# Nanobody contacts on elongation factor 1-beta

The nanobody covered a largely hydrophobic patch of elongation factor 1-beta, formed by two loops and the strands beside them. One loop carried a phenylalanine, and the other a run of serine, proline and aspartate.

Target sequence: MGITLIKIKLMPASPDANIEEIKRKAKEIIEANKGKSVSFEEQPIAFGLKAVIAGFEQNEDDGKLEPIEEGLRKIENVSSAEVTDMRRAFG

Starting nanobody: EVQVVESGGGLVQPGGSLRLSCAASGFSPSIRIIMTAWYRQAPGNQHERVAIINDDGATWYRDSVKGRFTISRDNAKNTGYLQMNSLKSEDTAVYYCATLLEDRGPEPTTETYWGQGTQVTVSS

Predicted complex (target, then binder):
Amino acid sequence: MGITLIKIKLMPASPDANIEEIKRKAKEIIEANKGKSVSFEEQPIAFGLKAVIAGFEQNEDDGKLEPIEEGLRKIENVSSAEVTDMRRAFG
Amino acid sequence: EVQVVESGGGLVQPGGSLRLSCAASGFSPSIRIIMTAWYRQAPGNQHERVAIINDDGATWYRDSVKGRFTISRDNAKNTGYLQMNSLKSEDTAVYYCATLLEDRGPEPTTETYWGQGTQVTVSS
């Protein structure tokens, strides 16, 4: 029984998307689904678009990524959400 | 060598239509197009972003072209398109295609390639 470290890449739908609002909504969704230690980084992509990389911890017993992925895809101005890294944390 | 080539520009009357193509070639099978964008530049102006399409089909349009222009892509041909309807004199510009290519190797990398431009002139 362990802790999984997850990164999900959120692609904004628009170069005009409010990145800080996307982060705020993403944090709410991740925490509501028992994700912890939520962090974000921005990754410039192209054409004025920046990806938002959400990193968090999830206990193996607590969960499934599917509710998090689905919730993230529903955020206004998010066009996709894909897991890009999943590793067992120590432990 | 990666090449990006625009085509389909020309002279058209106001209200007319043109379809621009953006053909990408010269890259290995491990590389794929993840985004295509169209930019334009009129004389005396800075270039401006017109439309973007990503690999899942999501699109973005500049407000001044929304409802008149449609961006699309054909992945089998590595080609993007910009269908331009109801053209106005204000749409006169050199149109540039840009493609973002991803190498899906062990460490994914991306790079943007630009075409040479194709002239669109809307004049009565």
């Amino acid at each position: 029984m362990g802790i999984t470290l997850i990164k999900i890449k959120l692609m904004p739908a628009s170069p005009d998307a409010n990145i800080e609002e996307i982060k705020r909504k993403a944090k709410e969704i991740i925490e509501a689904n028992k994700g912890k230690s939520v962090s974000f980084e921005e990754q410039p992509i192209a054409f004025g678009l920046k990806a938002v990389i959400a990193g968090f911890e999830q206990n193996e017993d607590d969960g499934k990524l599917e509710p998090i992925e689905e919730g993230l895809r529903k955020i206004e101005n998010v066009s996709s959400a894909e897991v890009t890294d999943m590793r067992r944390a120590f432990g | 060598e990666v090449q990006v080539v625009e085509s389909g520009g020309g002279l058209v009357q106001p209200g007319g239509s043109l379809r621009l193509s953006c053909a990408a070639s010269g890259f290995s099978p491990s590389i794929r197009i993840i985004m295509t964008a169209w930019y334009r530049q009129a004389p005396g102006n800075q270039h401006e972003r017109v439309a973007i399409i990503n690999d899942d089909g999501a699109t973005w349009y500049r407000d001044s072209v929304k409802g008149r222009f449609t961006i699309s892509r054909d992945n089998a041909k590595n080609t993007g398109y910009l269908q331009m309807n109801s053209l106005k004199s204000e749409d006169t510009a050199v149109y540039y295609c840009a493609t973002l290519l991803e190498d899906r190797g062990p460490e994914p990398t991306t790079e943007t390639y630009w075409g040479q431009g194709t002239q669109v002139t809307v004049s009565s």

Every statement about binding here came from a prediction, and the structures too were computed, not measured. Residues were numbered sequentially along each chain, not by an antibody scheme.

At the start, target F47 was surrounded by binder M35 and A37 in CDR1, framework Y39 and R49, I52 in CDR2, and A98, L100 and T112 in CDR3. Binder W60 in CDR2 lay against the other loop.

## The walls around target F47

The first design combined the CDR2 swaps I52W and W60P, and its predicted affinity fell far below that of the start. Binder I52 had touched target P15, F47 and L49, while W60 had covered target S14 and P15 and hydrogen-bonded to S14. The variant could not be placed reliably on the target. Crowding at 52 or a backbone distorted by proline could have been responsible.

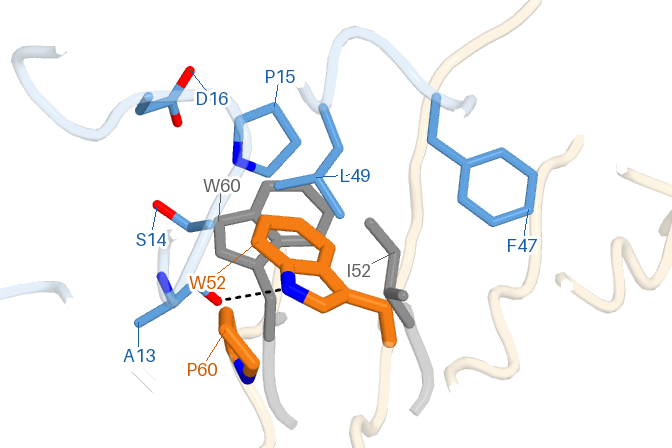
Binder I52W and W60P near target S14, P15, F47 and L49, with old side chains gray, new ones orange and target residues blue. Each close-up shows one of several predicted models, with close polar atoms joined by dashes; only those that persist from model to model count as bonds in the text.

A58H in CDR2 with A98W in CDR3 greatly underperformed the start in silico. Binder A58 had only grazed target S79, whereas A98 had sat against target F47. No dependable complex emerged. Tryptophan may have taken space that F47 needed, although this design could not separate the two swaps.

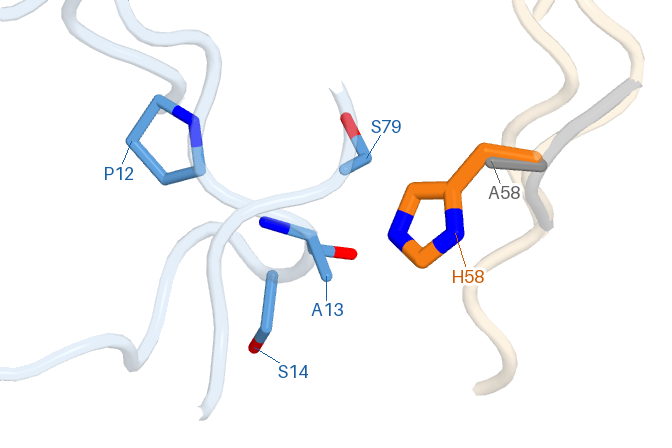
Binder A58H, laid onto the earlier design's pose, near target P12, A13, S14 and S79.

With A98F alone, the nanobody was expected to be a far weaker binder than the start. A full aromatic ring replaced the methyl group that had met target F47, and the binding geometry became uncertain. The likely reading was that alanine's small size left room for the target's own ring.

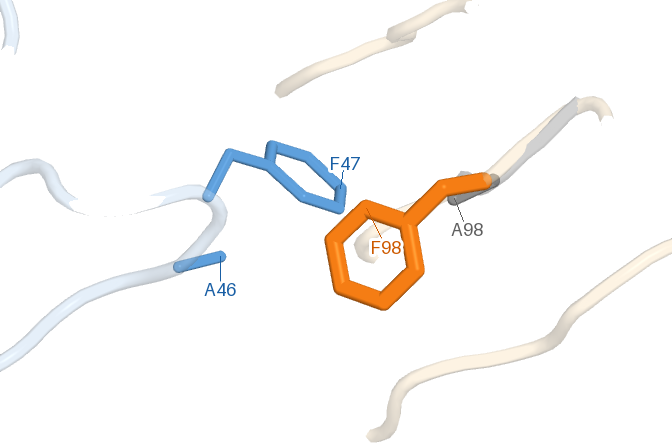
Binder A98F, laid onto the earlier design's pose, beside target A46 and F47.

## CDR1 and CDR2

The CDR1 swap P29F left predicted affinity about where it had started. Neither proline nor phenylalanine made lasting contact with the target, so the added hydrophobic surface apparently had nothing to bury itself against.

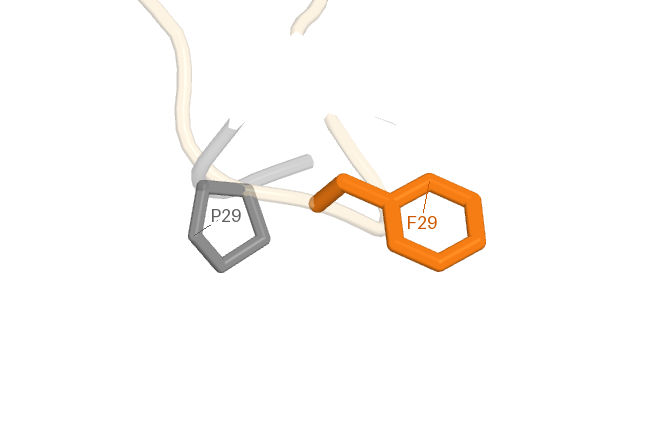
Binder P29F, with the old binder laid onto the new pose and no target residue close enough to draw.

A design carrying S30T and I31R, also in CDR1, performed on a par with the start in silico. Neither position engaged the target steadily, before or after. Binder W60 gained a hydrogen bond to target D16 without evident benefit, and the swaps were not kept.

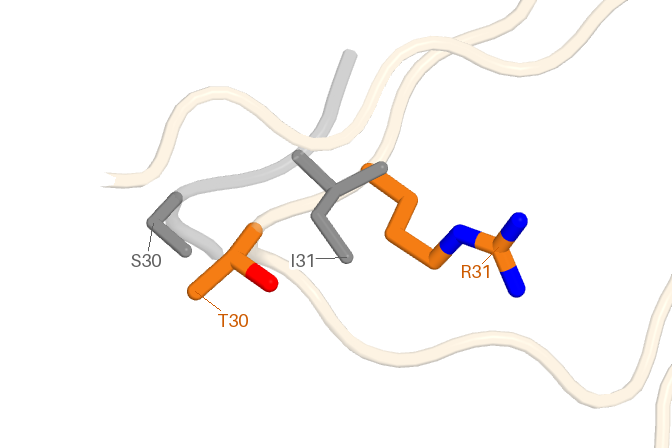
Binder S30T and I31R, with no target residue close enough to draw.

Predicted affinity fell steeply from the starting level when A37Y in CDR1 was paired with I52F in CDR2. Both original residues had touched target F47, and I52 had also reached target P15 and L49. Two new rings might have overfilled the space around F47, but there was no trustworthy complex to inspect, and this design alone singled out neither swap.

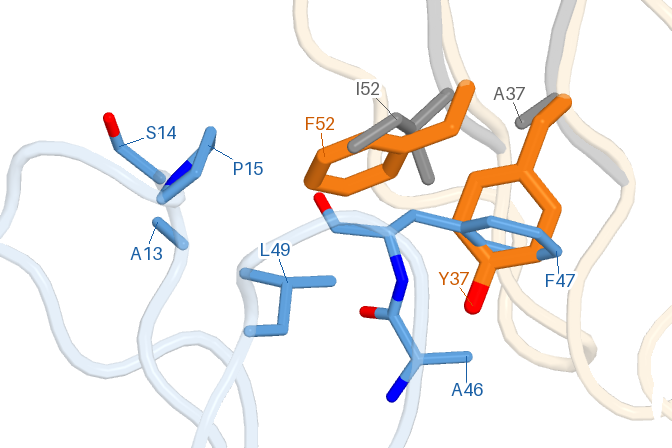
Binder A37Y and I52F, laid onto the earlier design's pose, near target P15, A46, F47 and L49.

The CDR2 swap A58V outperformed the start in silico. Where alanine had just brushed target S79, valine rested firmly against it. Its two extra methyl groups probably closed a small gap at the edge of the interface. This became the best design so far, and V58 was carried forward.

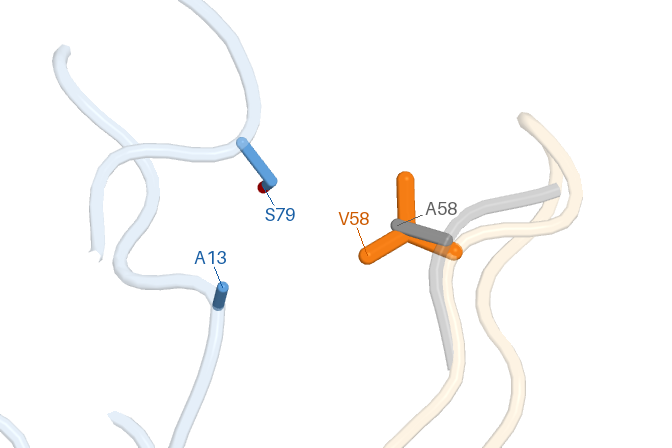
Binder A58V beside target A13 and S79.

When I52F and D56N were added in CDR2, predicted affinity rose above that of the A58V design. Binder F52 kept the contacts with target P15, F47 and L49 and added S14. N56 lightly touched target S79, whereas aspartate had made no steady contact. Nearby, binder N54 gained a hydrogen bond to the backbone of target A13, V58 moved from target S79 to A13, and W60 lost its hold on target S14.

Either the broader ring or the removal of a negative charge could have helped, and both swaps stayed in the new best design so far. Since phenylalanine fitted at 52 here, A37Y became the likelier cause of the earlier pair's decline.

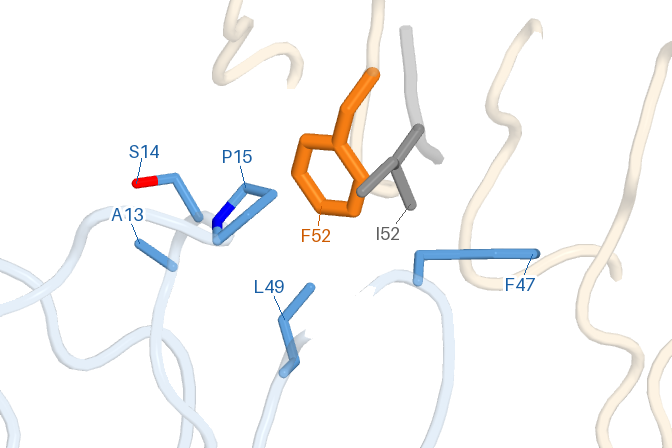
Binder I52F among target A13, S14, P15, F47 and L49.

A37I in CDR1 underperformed the best design so far by a wide margin in silico. Alanine had lain directly against target F47, and with isoleucine no convincing bound arrangement was found. Even a medium-sized hydrophobic side chain seemed too much for this spot.

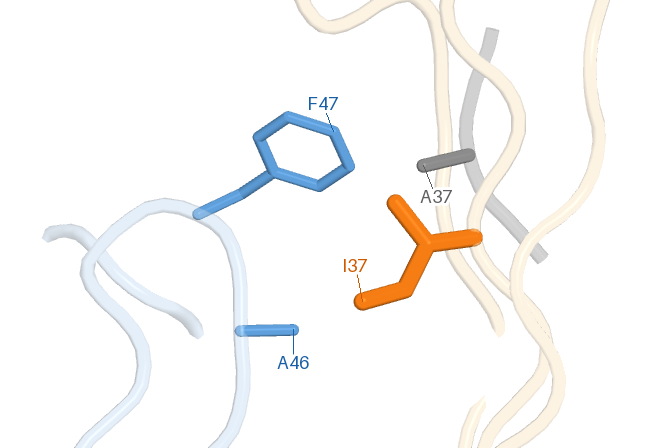
Binder A37I beside target A46 and F47.

## The target strands flanking the loops

Combining M35F in CDR1 with L100M in CDR3 gave a design expected to be a much weaker binder than the best so far. Binder F35 touched target M11, F47 and L49, as methionine had. M100 kept leucine's contacts with target A46 and F47 and added I45. The contacts did not explain the loss, although a rigid ring at 35 may have fitted less well than a flexible chain.

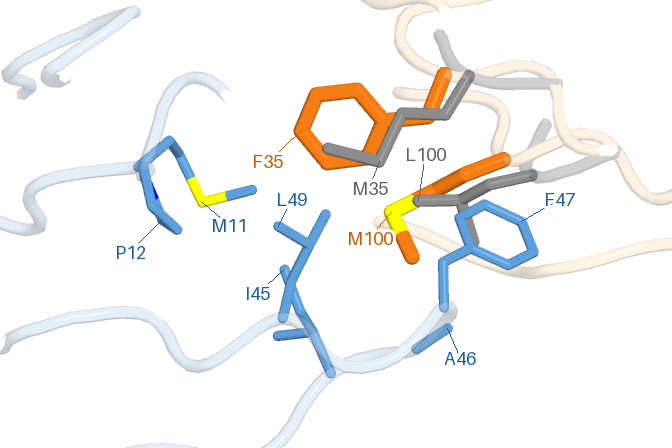
Binder M35F and L100M near target M11, I45, A46, F47 and L49.

With N54Q in CDR2, predicted affinity rose over the best design so far. Asparagine had hydrogen-bonded to the backbone of target A13. Glutamine bonded instead to the backbone of target P12 and to target S79, so its extra methylene apparently let the amide bridge two stretches of the target chain.

Binder V58 returned to target S79 and W60 to target S14, while contacts lapsed between binder M35 and target M11, F52 and target S14, and W60 and target D16. Q54 joined F52, N56 and V58 in the best design so far.

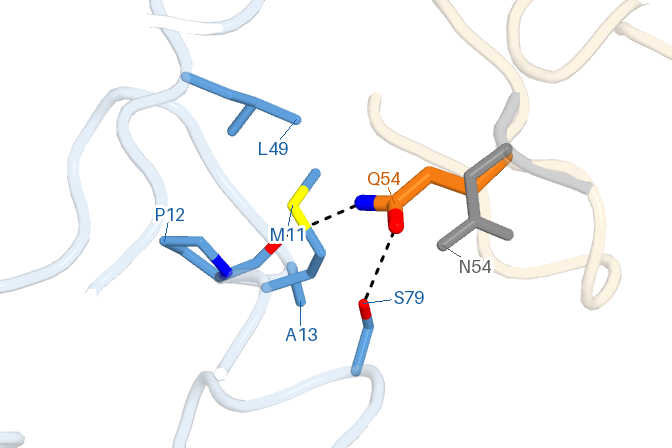
Binder N54Q, with the old binder laid onto the new pose, near target P12, A13 and S79.

## CDR3, CDR1 and target I45 to L49

The CDR3 swap L100A roughly matched the best design so far in silico. Alanine still touched target F47 but no longer reached A46. Elsewhere, binder Q54 met target L49, and binder E102 formed a salt bridge with target K9. Those gains may have offset the loss, or leucine's bulk may have mattered little. L100 was retained.

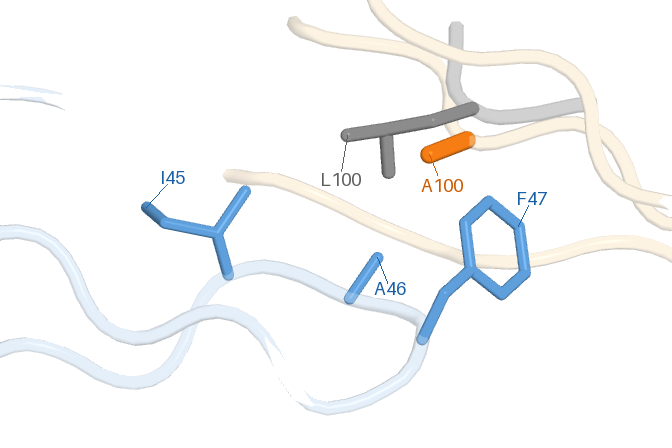
Binder L100A beside target I45, A46 and F47.

Predicted affinity was essentially unchanged by T110I in CDR3. Threonine had made no stable contact, and isoleucine settled against target I45. This new hydrophobic contact brought no clear advantage, perhaps because it was peripheral, and the best design so far kept T110.

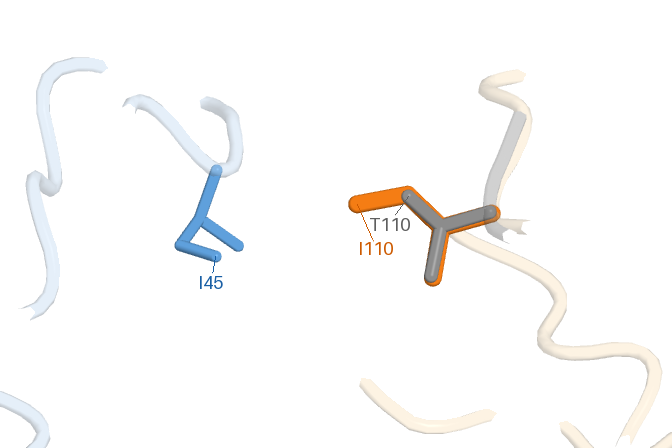
Binder T110I beside target I45.

M35Y in CDR1 was expected to make a far weaker binder than the best design so far. Tyrosine kept methionine's contacts with target F47 and L49 and added M11, but binder Q54 lost its hydrogen bond to the backbone of target P12. Together with the design containing M35F, this suggested that a ring at 35 disturbed the fit even while touching the same hydrophobic patch.

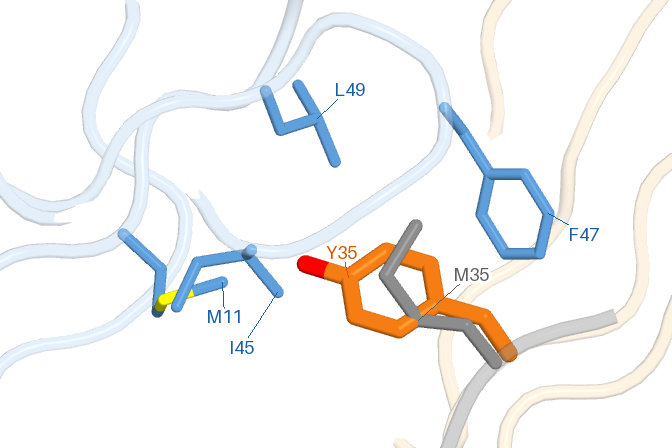
Binder M35Y among target M11, I45, F47 and L49.

The L100I design, changed in CDR3, underperformed the best so far in silico. Isoleucine held on to target A46 but lost F47, as did binder A98 and T112. New contacts from binder M35 to target A46 and W60 to target F47 did not compensate, nor did a salt bridge from binder R32 to target E82. Because alanine had been tolerated, the likely problem was isoleucine's branching close to the backbone.

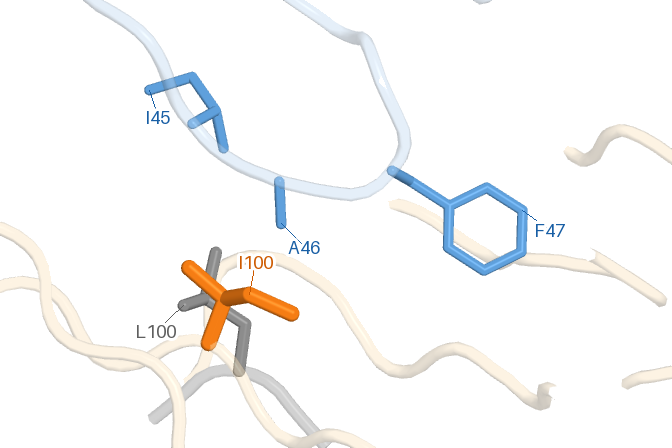
Binder L100I beside target I45, A46 and F47.

With A37W in CDR1, predicted affinity fell far below that of the best design so far. Tryptophan reached target A46 and L49 as well as F47, and binder R104 gained a salt bridge to target E82. However, binder M35 lost target F47, and L100 lost both target A46 and F47. The large ring appeared to make its contacts by displacing its neighbours.

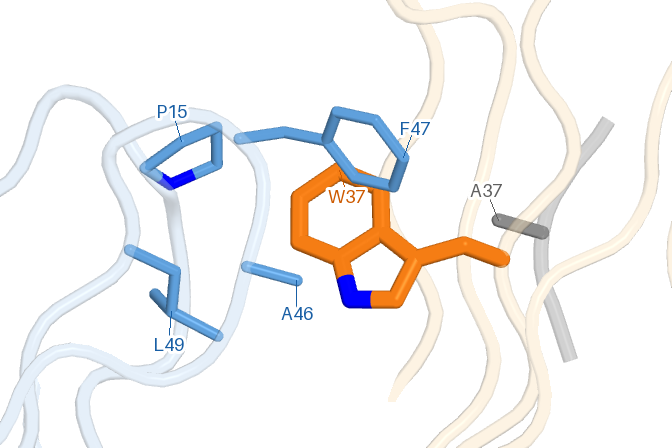
Binder A37W among target P15, A46, F47 and L49.

The CDR3 pair T99S and L100I was expected to give a weaker binder than the best design so far. Serine lost threonine's faint contact with target F47, and binder positions 98, 100 and 112 again let go of that ring. Gains elsewhere included a salt bridge from binder E102 to target K9. The resemblance to L100I alone suggested that T99S had changed little.

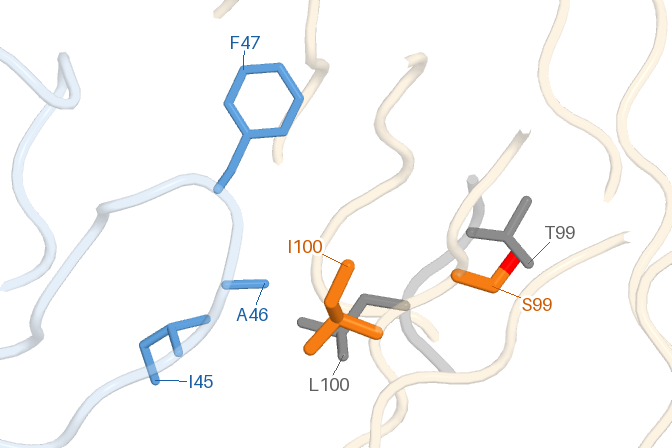
Binder T99S and L100I near target I45, A46 and F47.

A98L in CDR3 underperformed the best design so far in silico. Leucine met target A46 in place of F47. Binder M35 and L100 also lost target F47, with L100 shifting from target A46 to I45, although binder W60 picked up the ring. The penalty was milder than with aromatic residues at 98, but added bulk again seemed to unseat F47.

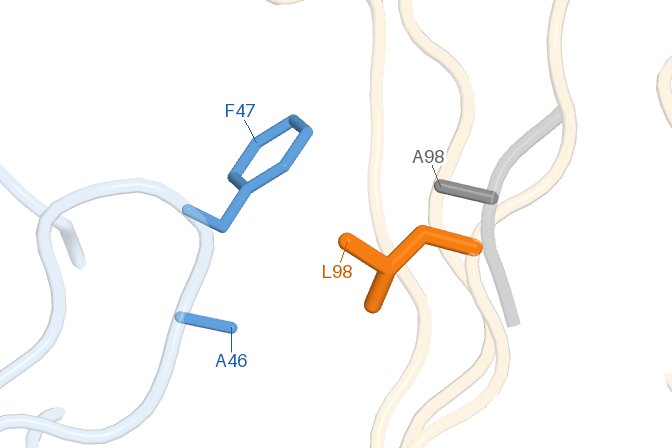
Binder A98L beside target A46 and F47.

## CDR2 against target P15 and S79

F52I and N56D restored two starting residues in CDR2, and predicted affinity fell relative to the best design so far. In that design, binder F52 had rested on target P15 and L49, and N56 had hydrogen-bonded to the backbone of target S79. I52 touched target P15, L49 and also F47, but D56 only skimmed target S79 and S80. Binder Q54 lost its bond to target S79, while W60 gained one to target D16.

Unlike asparagine, a charged aspartate side chain cannot donate a hydrogen bond, which may have loosened the network around S79. The two swaps were not separated, so their shares remained unknown.

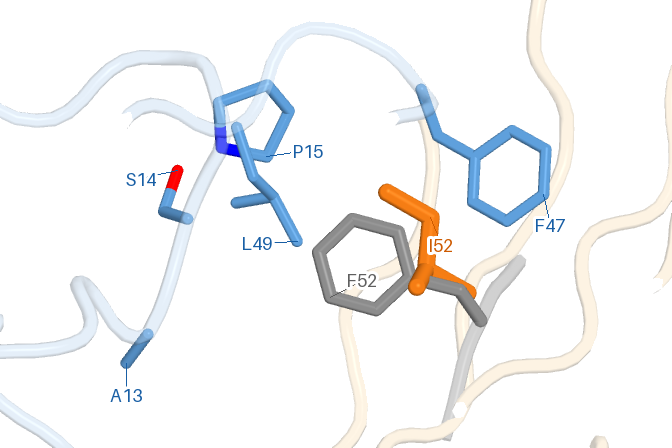
Binder F52I among target A13, S14, P15, F47 and L49.

## The whole interface

The best design overall carried I52F, N54Q, D56N and A58V, all in CDR2, and was expected to be a far stronger binder than the start. Its interface was predicted with confidence.

Final nanobody: EVQVVESGGGLVQPGGSLRLSCAASGFSPSIRIIMTAWYRQAPGNQHERVAFIQDNGVTWYRDSVKGRFTISRDNAKNTGYLQMNSLKSEDTAVYYCATLLEDRGPEPTTETYWGQGTQVTVSS

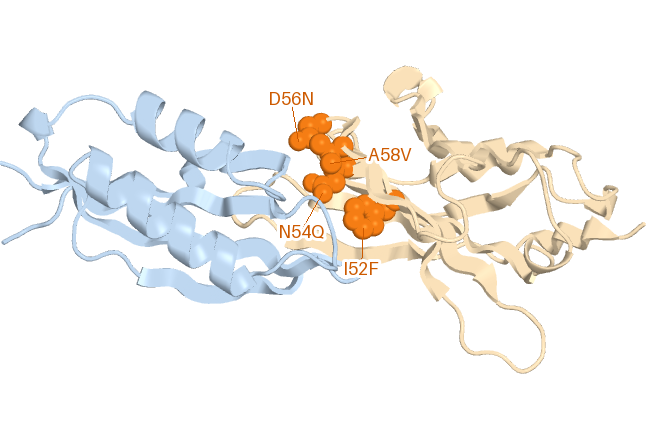
The final complex, with the target pale blue, the binder pale orange and side chains that differ from the start as orange spheres.

The predictions favored leaving the pocket around target F47 intact. On the binder, that meant small alanines at 37 and 98, a flexible methionine at 35, and a lining of Y39, L100 and T112, with R49 hydrogen-bonding to the target backbone at F47. Positions 39, 49 and 112 were never varied, and position 100 tolerated alanine.

In CDR2, the predictions favored valine at 58 against target A13 and S79, and glutamine at 54 spanning target P12 and S79. An aromatic ring at 52, over target P15 and L49, was favored jointly with a neutral amide at 56. Binder W60 remained over target S14 and P15.

The swaps to avoid were larger side chains at binder 37 or 98, aromatic rings at 35, isoleucine at 100, and the I52W and W60P pair. Swaps at 29 to 31 and at 110 brought no predicted gain, and new salt bridges did not rescue designs that disturbed the packing around target F47.